# Fitting a nanobody to the helices of a bacterial tetraphosphatase

The surface this nanobody covers is mostly helical, with leucines and isoleucines lying among charged side chains, many of them acidic. It belongs to the symmetrical bis(5'-nucleosyl)-tetraphosphatase of a Tissierellia bacterium.

Target sequence: MKITDYINDENLQTLKNDIGEKRCSHSLNVMEECKKLANNYGIEEEKAIIAGLYHDCGKFIQRSNAYEFIEQYNLVIKEEFLKNYQLLHPALGYYVGKIKYNIKDEEIINAIYYHTTLRPDPTLLDKIVYIADAIEPSRDYEGVEDLRKLAYIDLDSAVLLSLENTIIDIIKKKKYLGLDSIISRNHLLEKISR

Starting nanobody: DVQLVESGGGSVQAGGSLRLSCAASGRIYSLRTLAWFRQAPGKEREFVVAIYLLYGRTSYADSVKGRFTISVDNAKDTVYLQMNSLKPEDTAVYYCAAALASRTPEEVFLYWGLGTQVTVSS

Folding the sequences together gives this model.
């Protein structure tokens, strides 16, 4: 796997055009955090770097472009995701990553697909991308420093805490709560409690 | 942003009892484990006992089993350590600690009290 096939000026400009400058800057932060976490937990850094950089590639700054992409490639997307943009972008990122950025490694592309809600029995890469998104240096919410420390000590406990905080935040903001977040949280809770 | 404050330390003769308290405040909702550690002069800090908050399981160091009991009063956000049949080797500074993980290796404990002295004389 050649990292320069994925991380180059052309791809970075395409990404910035699609998701905007602020989200591209966030994506670069997530990429660097994924690299550090991969080294800490002993997985291939290249996979983590690519998954981190492209985790939000389906979050088009202009939402009409998301629906144009779906139509252009005749994508079959769950109605739940079509109705809830925060759930759409990870699923769309699966396809954008494959089609626009030629990401062929299924482990990487699945980490993008599941990066917002996770899944039961997530891979180590899934967890790294998920938690990197929550703790990258630009995050400044209450409790983020404790989560950063925990992420490098006990990844499963950090992911569980972040899933719980996200679920609570969604409920407090009176937003739609995807069932997959609950399923992921309960699965991880049972794993840690054994 | 969790604060732990110990109390109840003091001096006692061998065979006596003490009860330590640790009041927790702040963002305690996320805590998974509460524990007591101790450090005798010239020694490394060592695990004494923990309670896992989800199901209330306890784990004791072998040196204190049967003599020490951990409990939690959720209404007061306070953990207790009842120490019975105290020995001179129990002399140490006792620390209350809390973790966001359901494990007991010392590095998972992100929150620590300042400690309370227990002295057991012969």

Numbering runs sequentially along each chain, without an antibody scheme, and every residue named here from 142 upward is the target's. All structures, and all verdicts on whether a change strengthens, weakens or maintains binding, come from computation rather than measurement.

At the start, the nanobody's CDR1 loop forms salt bridges from Arg27 to target Glu142 and from Arg32 to target Glu164. CDR2 sets Leu54 and Tyr55 against target Leu189 and Ser193, while CDR3 covers the target from Asp146 to Asp154. Each mutant is made from the running best, initially this starting design, and compared with it.

## CDR1 and CDR2 around target Glu164 and Ser193

Ser30Leu + Leu54Phe gives weaker predicted binding. In CDR1, Leu30 rests against target Leu161, which serine only grazes. In CDR2, Phe54 keeps the contact with target Leu189 and extends to Ser193. The added packing does not explain the loss, and the pair is dropped.

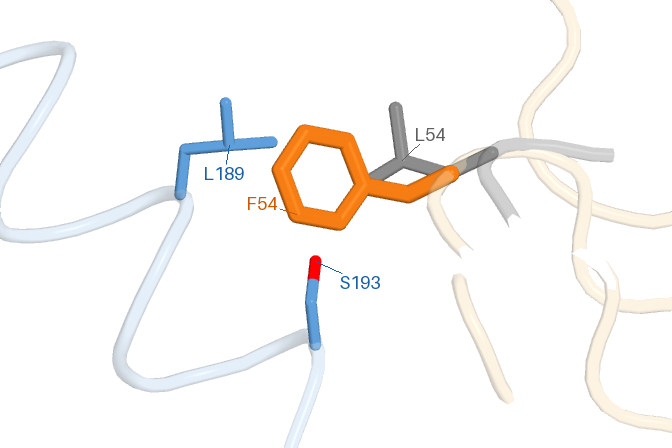
Leu54Phe is shown with the old side chain in gray, the new one in orange, and target Leu189 and Ser193 in blue. These views use one predicted model apiece and draw its polar contacts as dashes; the description keeps to bonds found in a majority of the models.

Arg32Leu + Tyr55Asn leaves predicted binding about the same. Position 32 trades its salt bridge for glancing contact with target Ser157, Leu160 and Ile192. Asn55 hydrogen-bonds to the backbone of Ser193 in place of tyrosine's packing, and binder Leu54 settles against Ile192 and Ser193. Gains and losses may cancel, and the starting design stays.

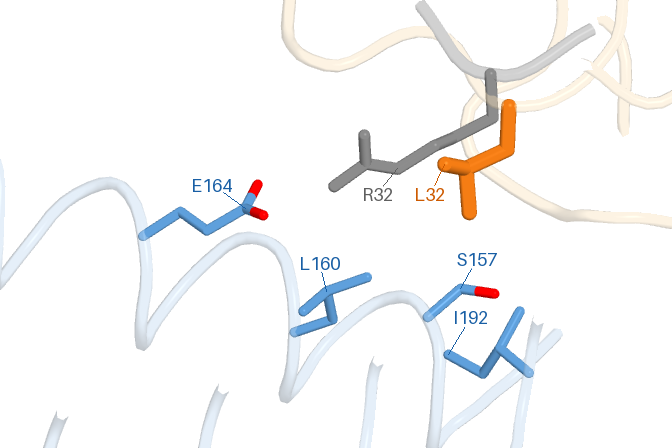
Arg32Leu appears with target Ser157, Leu160, Glu164 and Ile192.

## CDR3 along target Asp146 to Asp154

Ser102Trp + Leu110Met is disfavored by the calculation. Beforehand, Ser102 brushes target Ser157 and Ile192, and Leu110 lies against Lys149. The mutant cannot be placed reliably on the target, so its contacts are unknown. Tryptophan may be too bulky for a serine's space, but either change could be responsible.

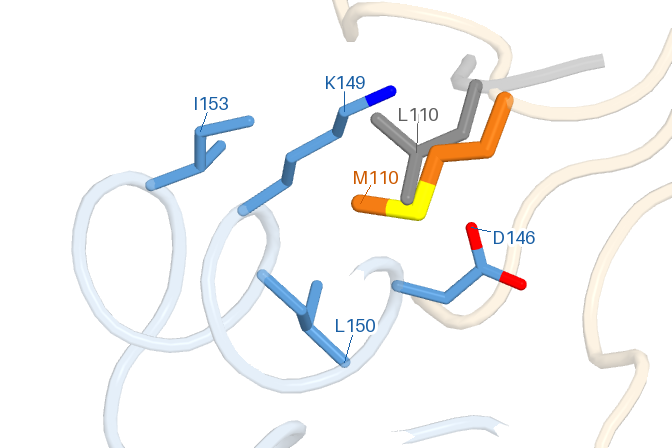
Leu110Met is drawn with target Asp146, Lys149, Leu150 and Ile153.

With Tyr29Ile + Ala101Pro + Tyr111Trp, predicted binding is far weaker. In the running best, Tyr29 of CDR1 grazes target Ile168, Ala101 sits against Asp154, and Tyr111 both leans on and hydrogen-bonds to Asp146. No dependable model of the new complex emerges. Proline could distort CDR3, and tryptophan lacks tyrosine's hydroxyl, but these effects cannot be separated.

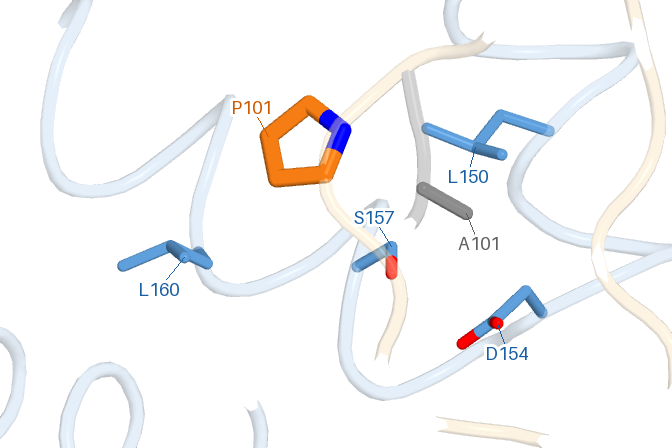
Ala101Pro is overlaid on the earlier design's pose, beside target Leu150, Asp154, Ser157 and Leu160.

The single change Glu107Ile is strongly disfavored by the calculation. Glu107 in CDR3 only skims target Ile153, so the old contact does not account for such a loss, and the mutant's placement is uncertain. Perhaps a side chain that branches close to the backbone suits this loop poorly.

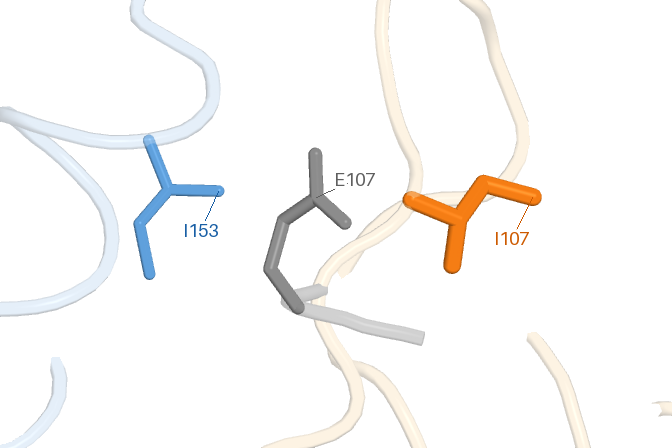
Glu107Ile is superimposed on the earlier design's pose, next to target Ile153.

## CDR2 and the target's leucines

Leu54Phe alone makes no appreciable difference to predicted binding. The ring again reaches target Ser193 as well as Leu189, and binder Leu110 picks up contact with Asp146. The change is not kept, but it is informative: since phenylalanine is tolerated here, the earlier loss with Ser30Leu + Leu54Phe probably comes from Leu30 or from the combination.

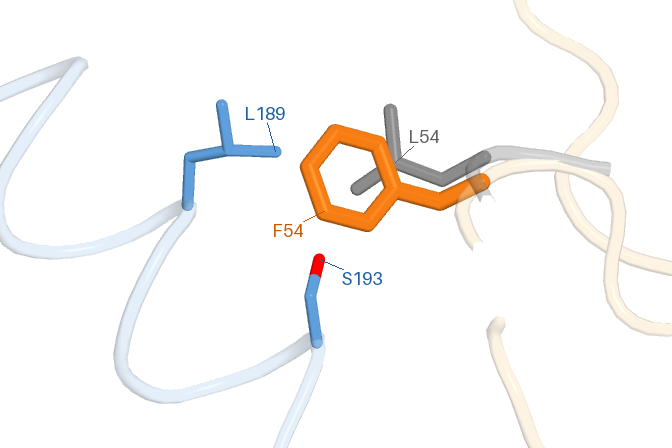
Leu54Phe is shown beside target Leu189 and Ser193.

Tyr52Phe + Tyr55Asn + Leu100Tyr gives stronger predicted binding and becomes the running best. In CDR3, Tyr100 spans target Leu150 and Leu161, where leucine reaches only Leu150. Asn55 again swaps packing for a hydrogen bond to the Ser193 backbone, while CDR2 position 52 has no lasting contact before or after.

Elsewhere in the binder, Ser30 gains a hydrogen bond to target Glu164, Leu110 meets Asp146, and Arg32 comes near the similarly charged Arg185. An aromatic ring bridging nonpolar side chains is a plausible source of the gain, although no single change can be credited.

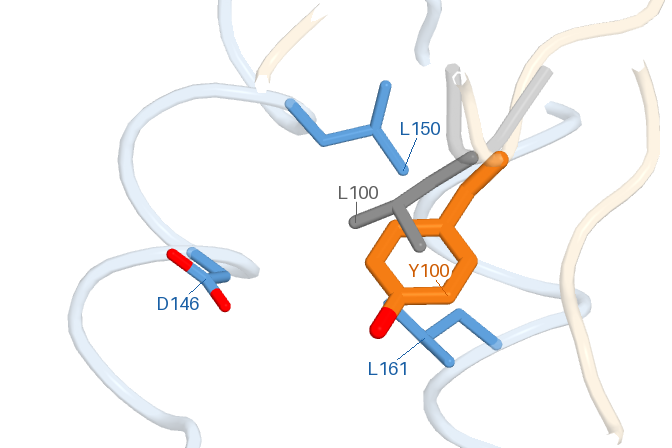
Leu100Tyr appears with target Asp146, Leu150 and Leu161.

For Arg32Asp + Leu54Phe, predicted binding is far weaker, and the complex cannot be modelled with confidence. Arg32 pairs with target Glu164 in the running best, so aspartate would replace attraction with repulsion. That seems the likelier cause, since Leu54, now against Leu189 and Ser193, accepts phenylalanine in the starting design.

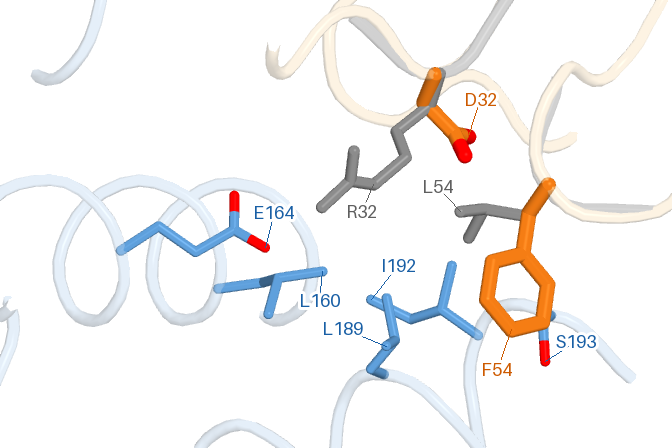
Leu54Phe and Arg32Asp are laid over the earlier design's pose, with target Leu160, Glu164, Leu189, Ile192 and Ser193.

## Polar contacts at target Asp146, Asp154 and Ser193

Tyr100Lys + Val108Phe + Tyr111Leu is disfavored by the calculation. Lys100 forms a salt bridge with target Asp146 but gives up Leu150 and Leu161. Phe108 lies more fully against Ile153 than valine does, while Leu111 loses tyrosine's hold on Asp146. The hydrogen bond from binder Ser30 also disappears, as does Leu110's contact with Asp146. The new interactions apparently do not repay these losses.

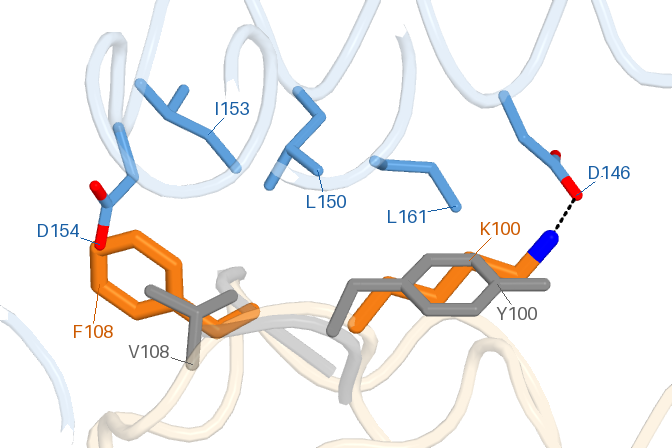
Tyr100Lys and Val108Phe are shown among target Asp146, Leu150, Ile153, Asp154 and Leu161.

Leu54Glu + Asn55Asp + Arg103Gln makes predicted binding much weaker, with no trustworthy placement. In the running best, Leu54 covers target Leu189 and Ser193, and Asn55 bonds to the Ser193 backbone. Arg103 in CDR3 pairs with Asp154 and hydrogen-bonds to the Ile153 backbone. Every change makes the binder more negative, which probably suits this acidic, partly nonpolar surface poorly.

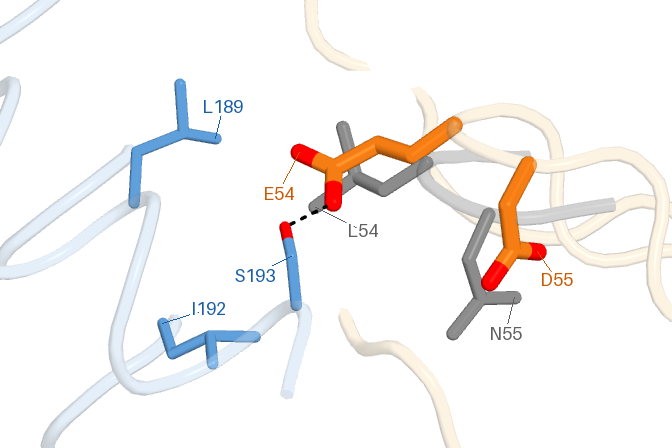
Leu54Glu and Asn55Asp are drawn with target Leu189, Ile192 and Ser193.

## CDR3 side chains facing target Lys149 and Ile153

With Leu110Val, predicted binding is weaker. Leucine lies against target Asp146 and Lys149, whereas valine scarcely reaches Asp146, and binder Tyr111 stops packing against that aspartate. Valine seems too short to cover this part of the helix.

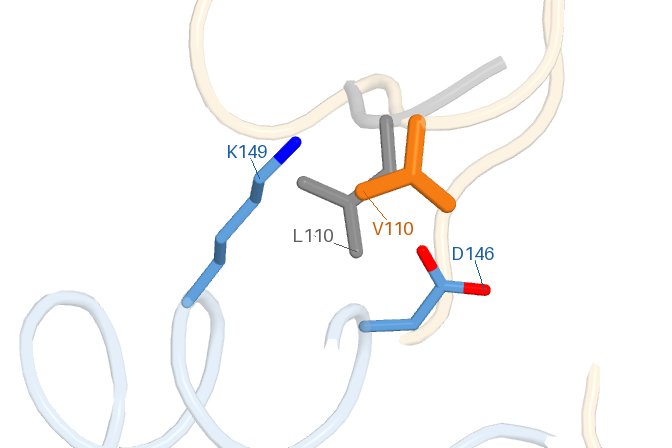
Leu110Val appears beside target Asp146 and Lys149.

Ala101Glu is heavily disfavored by the calculation. Alanine's methyl group sits directly against target Asp154, so glutamate would bring both bulk and a like charge to a close contact. That explanation is an inference, because the mutant has no reliable bound structure.

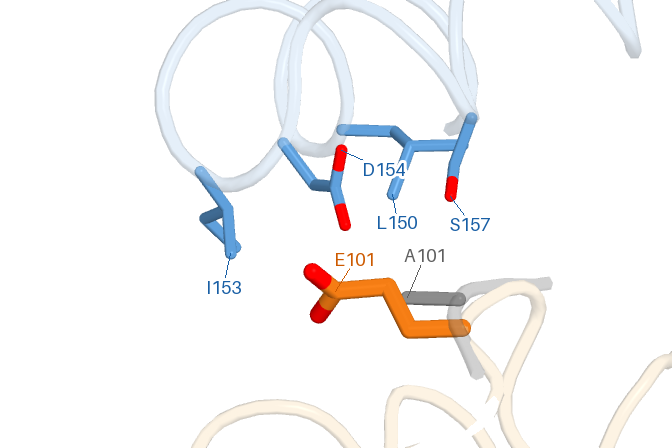
Ala101Glu is overlaid on the earlier design's pose, with target Leu150, Ile153, Asp154 and Ser157.

With Leu110Phe, predicted binding is stronger, and this mutant becomes the running best. The ring retains target Asp146 and Lys149 and adds Leu150 and Ile153, although binder Tyr111 loses its packing against Asp146. As the only change, phenylalanine earns the credit, probably because it covers nonpolar surface along successive turns of the helix.

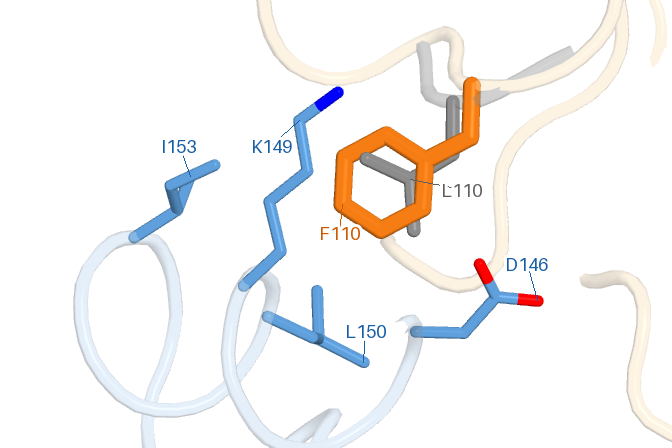
Leu110Phe is shown with target Asp146, Lys149, Leu150 and Ile153.

Phe110Trp yields far weaker predicted binding. Phenylalanine's broad contact from target Asp146 to Ile153 gives way to an uncertain placement. Taken with valine and leucine, this suggests a site that rewards size up to a point, with tryptophan's fused rings too large or unsuitably shaped.

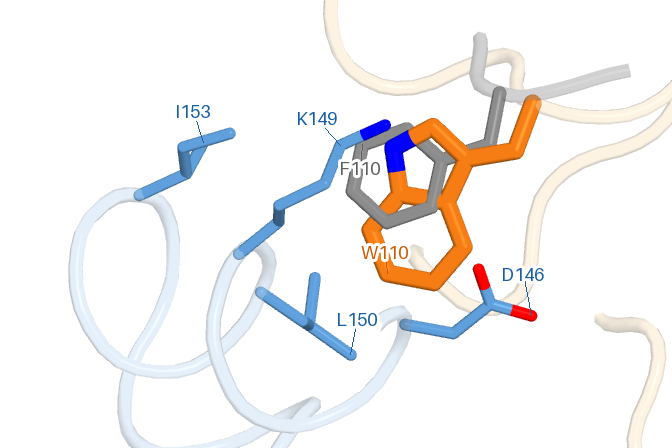
Phe110Trp is drawn beside target Asp146, Lys149, Leu150 and Ile153.

Arg57Gly + Glu107Trp is disfavored by the calculation. Position 57 in CDR2 makes no consistent target contact with either side chain. Trp107 presses against Ile153, which glutamate only skims, but binder Arg103 loses its salt bridge to Asp154. That loss may outweigh the packing, or glycine may loosen CDR2.

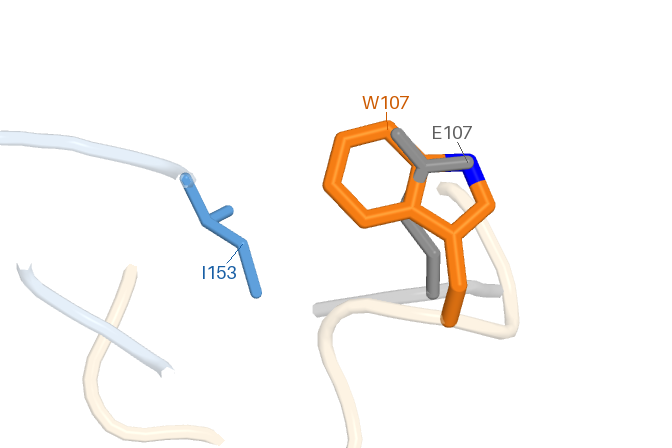
Glu107Trp appears next to target Ile153.

## The patch at target Leu160 and Leu161

For Arg32Leu + Pro105Asp, predicted binding is far stronger, and both changes join the running best. Position 32 gives up its salt bridge to target Glu164 and nestles against Leu160. Position 105 in CDR3 has no lasting target contact as proline or as aspartate.

Leucine against leucine is an appealing explanation, but Arg32Leu brings no net gain in its earlier pairing with Tyr55Asn, where it only grazes Leu160. The changes adopted since may help it seat, or Asp105 may act through the loop's shape. The contacts do not settle which.

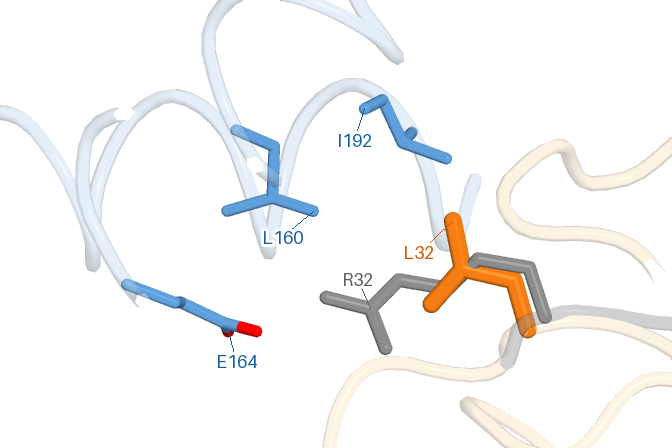
Arg32Leu is shown with target Leu160, Glu164 and Ile192.

Leu32Gly + Tyr100Lys is strongly disfavored by the calculation and leaves the binding arrangement unresolved. In the running best, Leu32 and Tyr100 cover the neighboring target residues Leu160 and Leu161. Removing one side chain and putting a charge on the other probably strips this nonpolar patch of its partners.

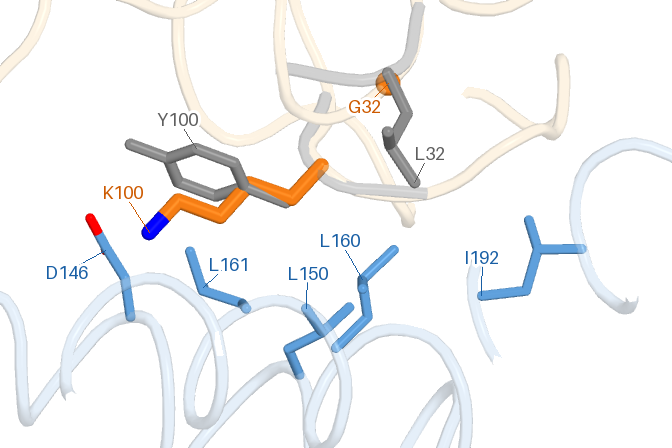
Tyr100Lys and Leu32Gly are superimposed on the earlier design's pose, with target Asp146, Leu150, Leu160, Leu161 and Ile192.

## The whole interface

The best design overall carries Arg32Leu + Tyr52Phe + Tyr55Asn + Leu100Tyr + Pro105Asp + Leu110Phe. Its predicted binding is far stronger than the starting design's, and its interface is modelled with confidence.

Final nanobody: DVQLVESGGGSVQAGGSLRLSCAASGRIYSLLTLAWFRQAPGKEREFVVAIFLLNGRTSYADSVKGRFTISVDNAKDTVYLQMNSLKPEDTAVYYCAAAYASRTDEEVFFYWGLGTQVTVSS

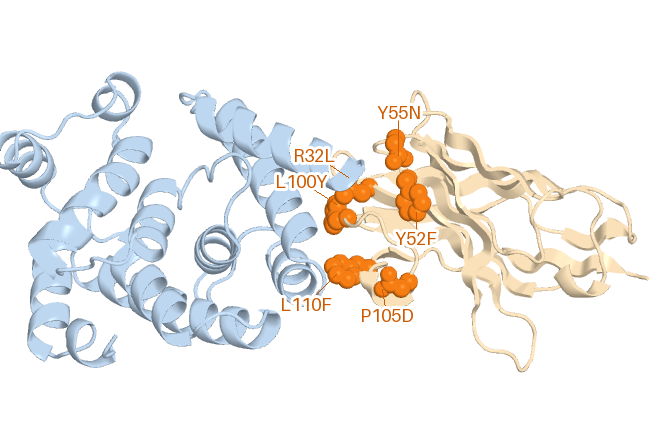
The final complex shows the target in pale blue and the binder in pale orange, with side chains that differ from the start as orange spheres.

The predictions favor a binder that covers the target's nonpolar patches with side chains of fitting size. The clearest case is Phe110, lying along target Asp146, Lys149, Leu150 and Ile153. Leu32 on target Leu160 and Tyr100 on Leu161 fit the same pattern, though each arrives with other changes. Leu54 covers Leu189, Ile192 and Ser193, and phenylalanine shows no advantage there.

Around this packing, the favored design keeps polar partners for the target's acids: Arg27 for Glu142, Arg103 for Asp154, and hydrogen bonds from Ser30 to Glu164 and from Tyr111 to Asp146. Asn55 adds a hydrogen bond to the Ser193 backbone.

The predictions argue against valine or tryptophan at binder position 110, glutamate in place of the small Ala101, and isoleucine in place of Glu107. Less directly, the combined mutants warn against acids at 32, 54 and 55, lysine at 100, leucine at 30, and replacing Arg103 or Tyr111. Extra contact alone is not enough, as several mutants add packing with no gain in predicted binding. What the calculation favors is well-fitted nonpolar cover with most of the surrounding polar contacts intact.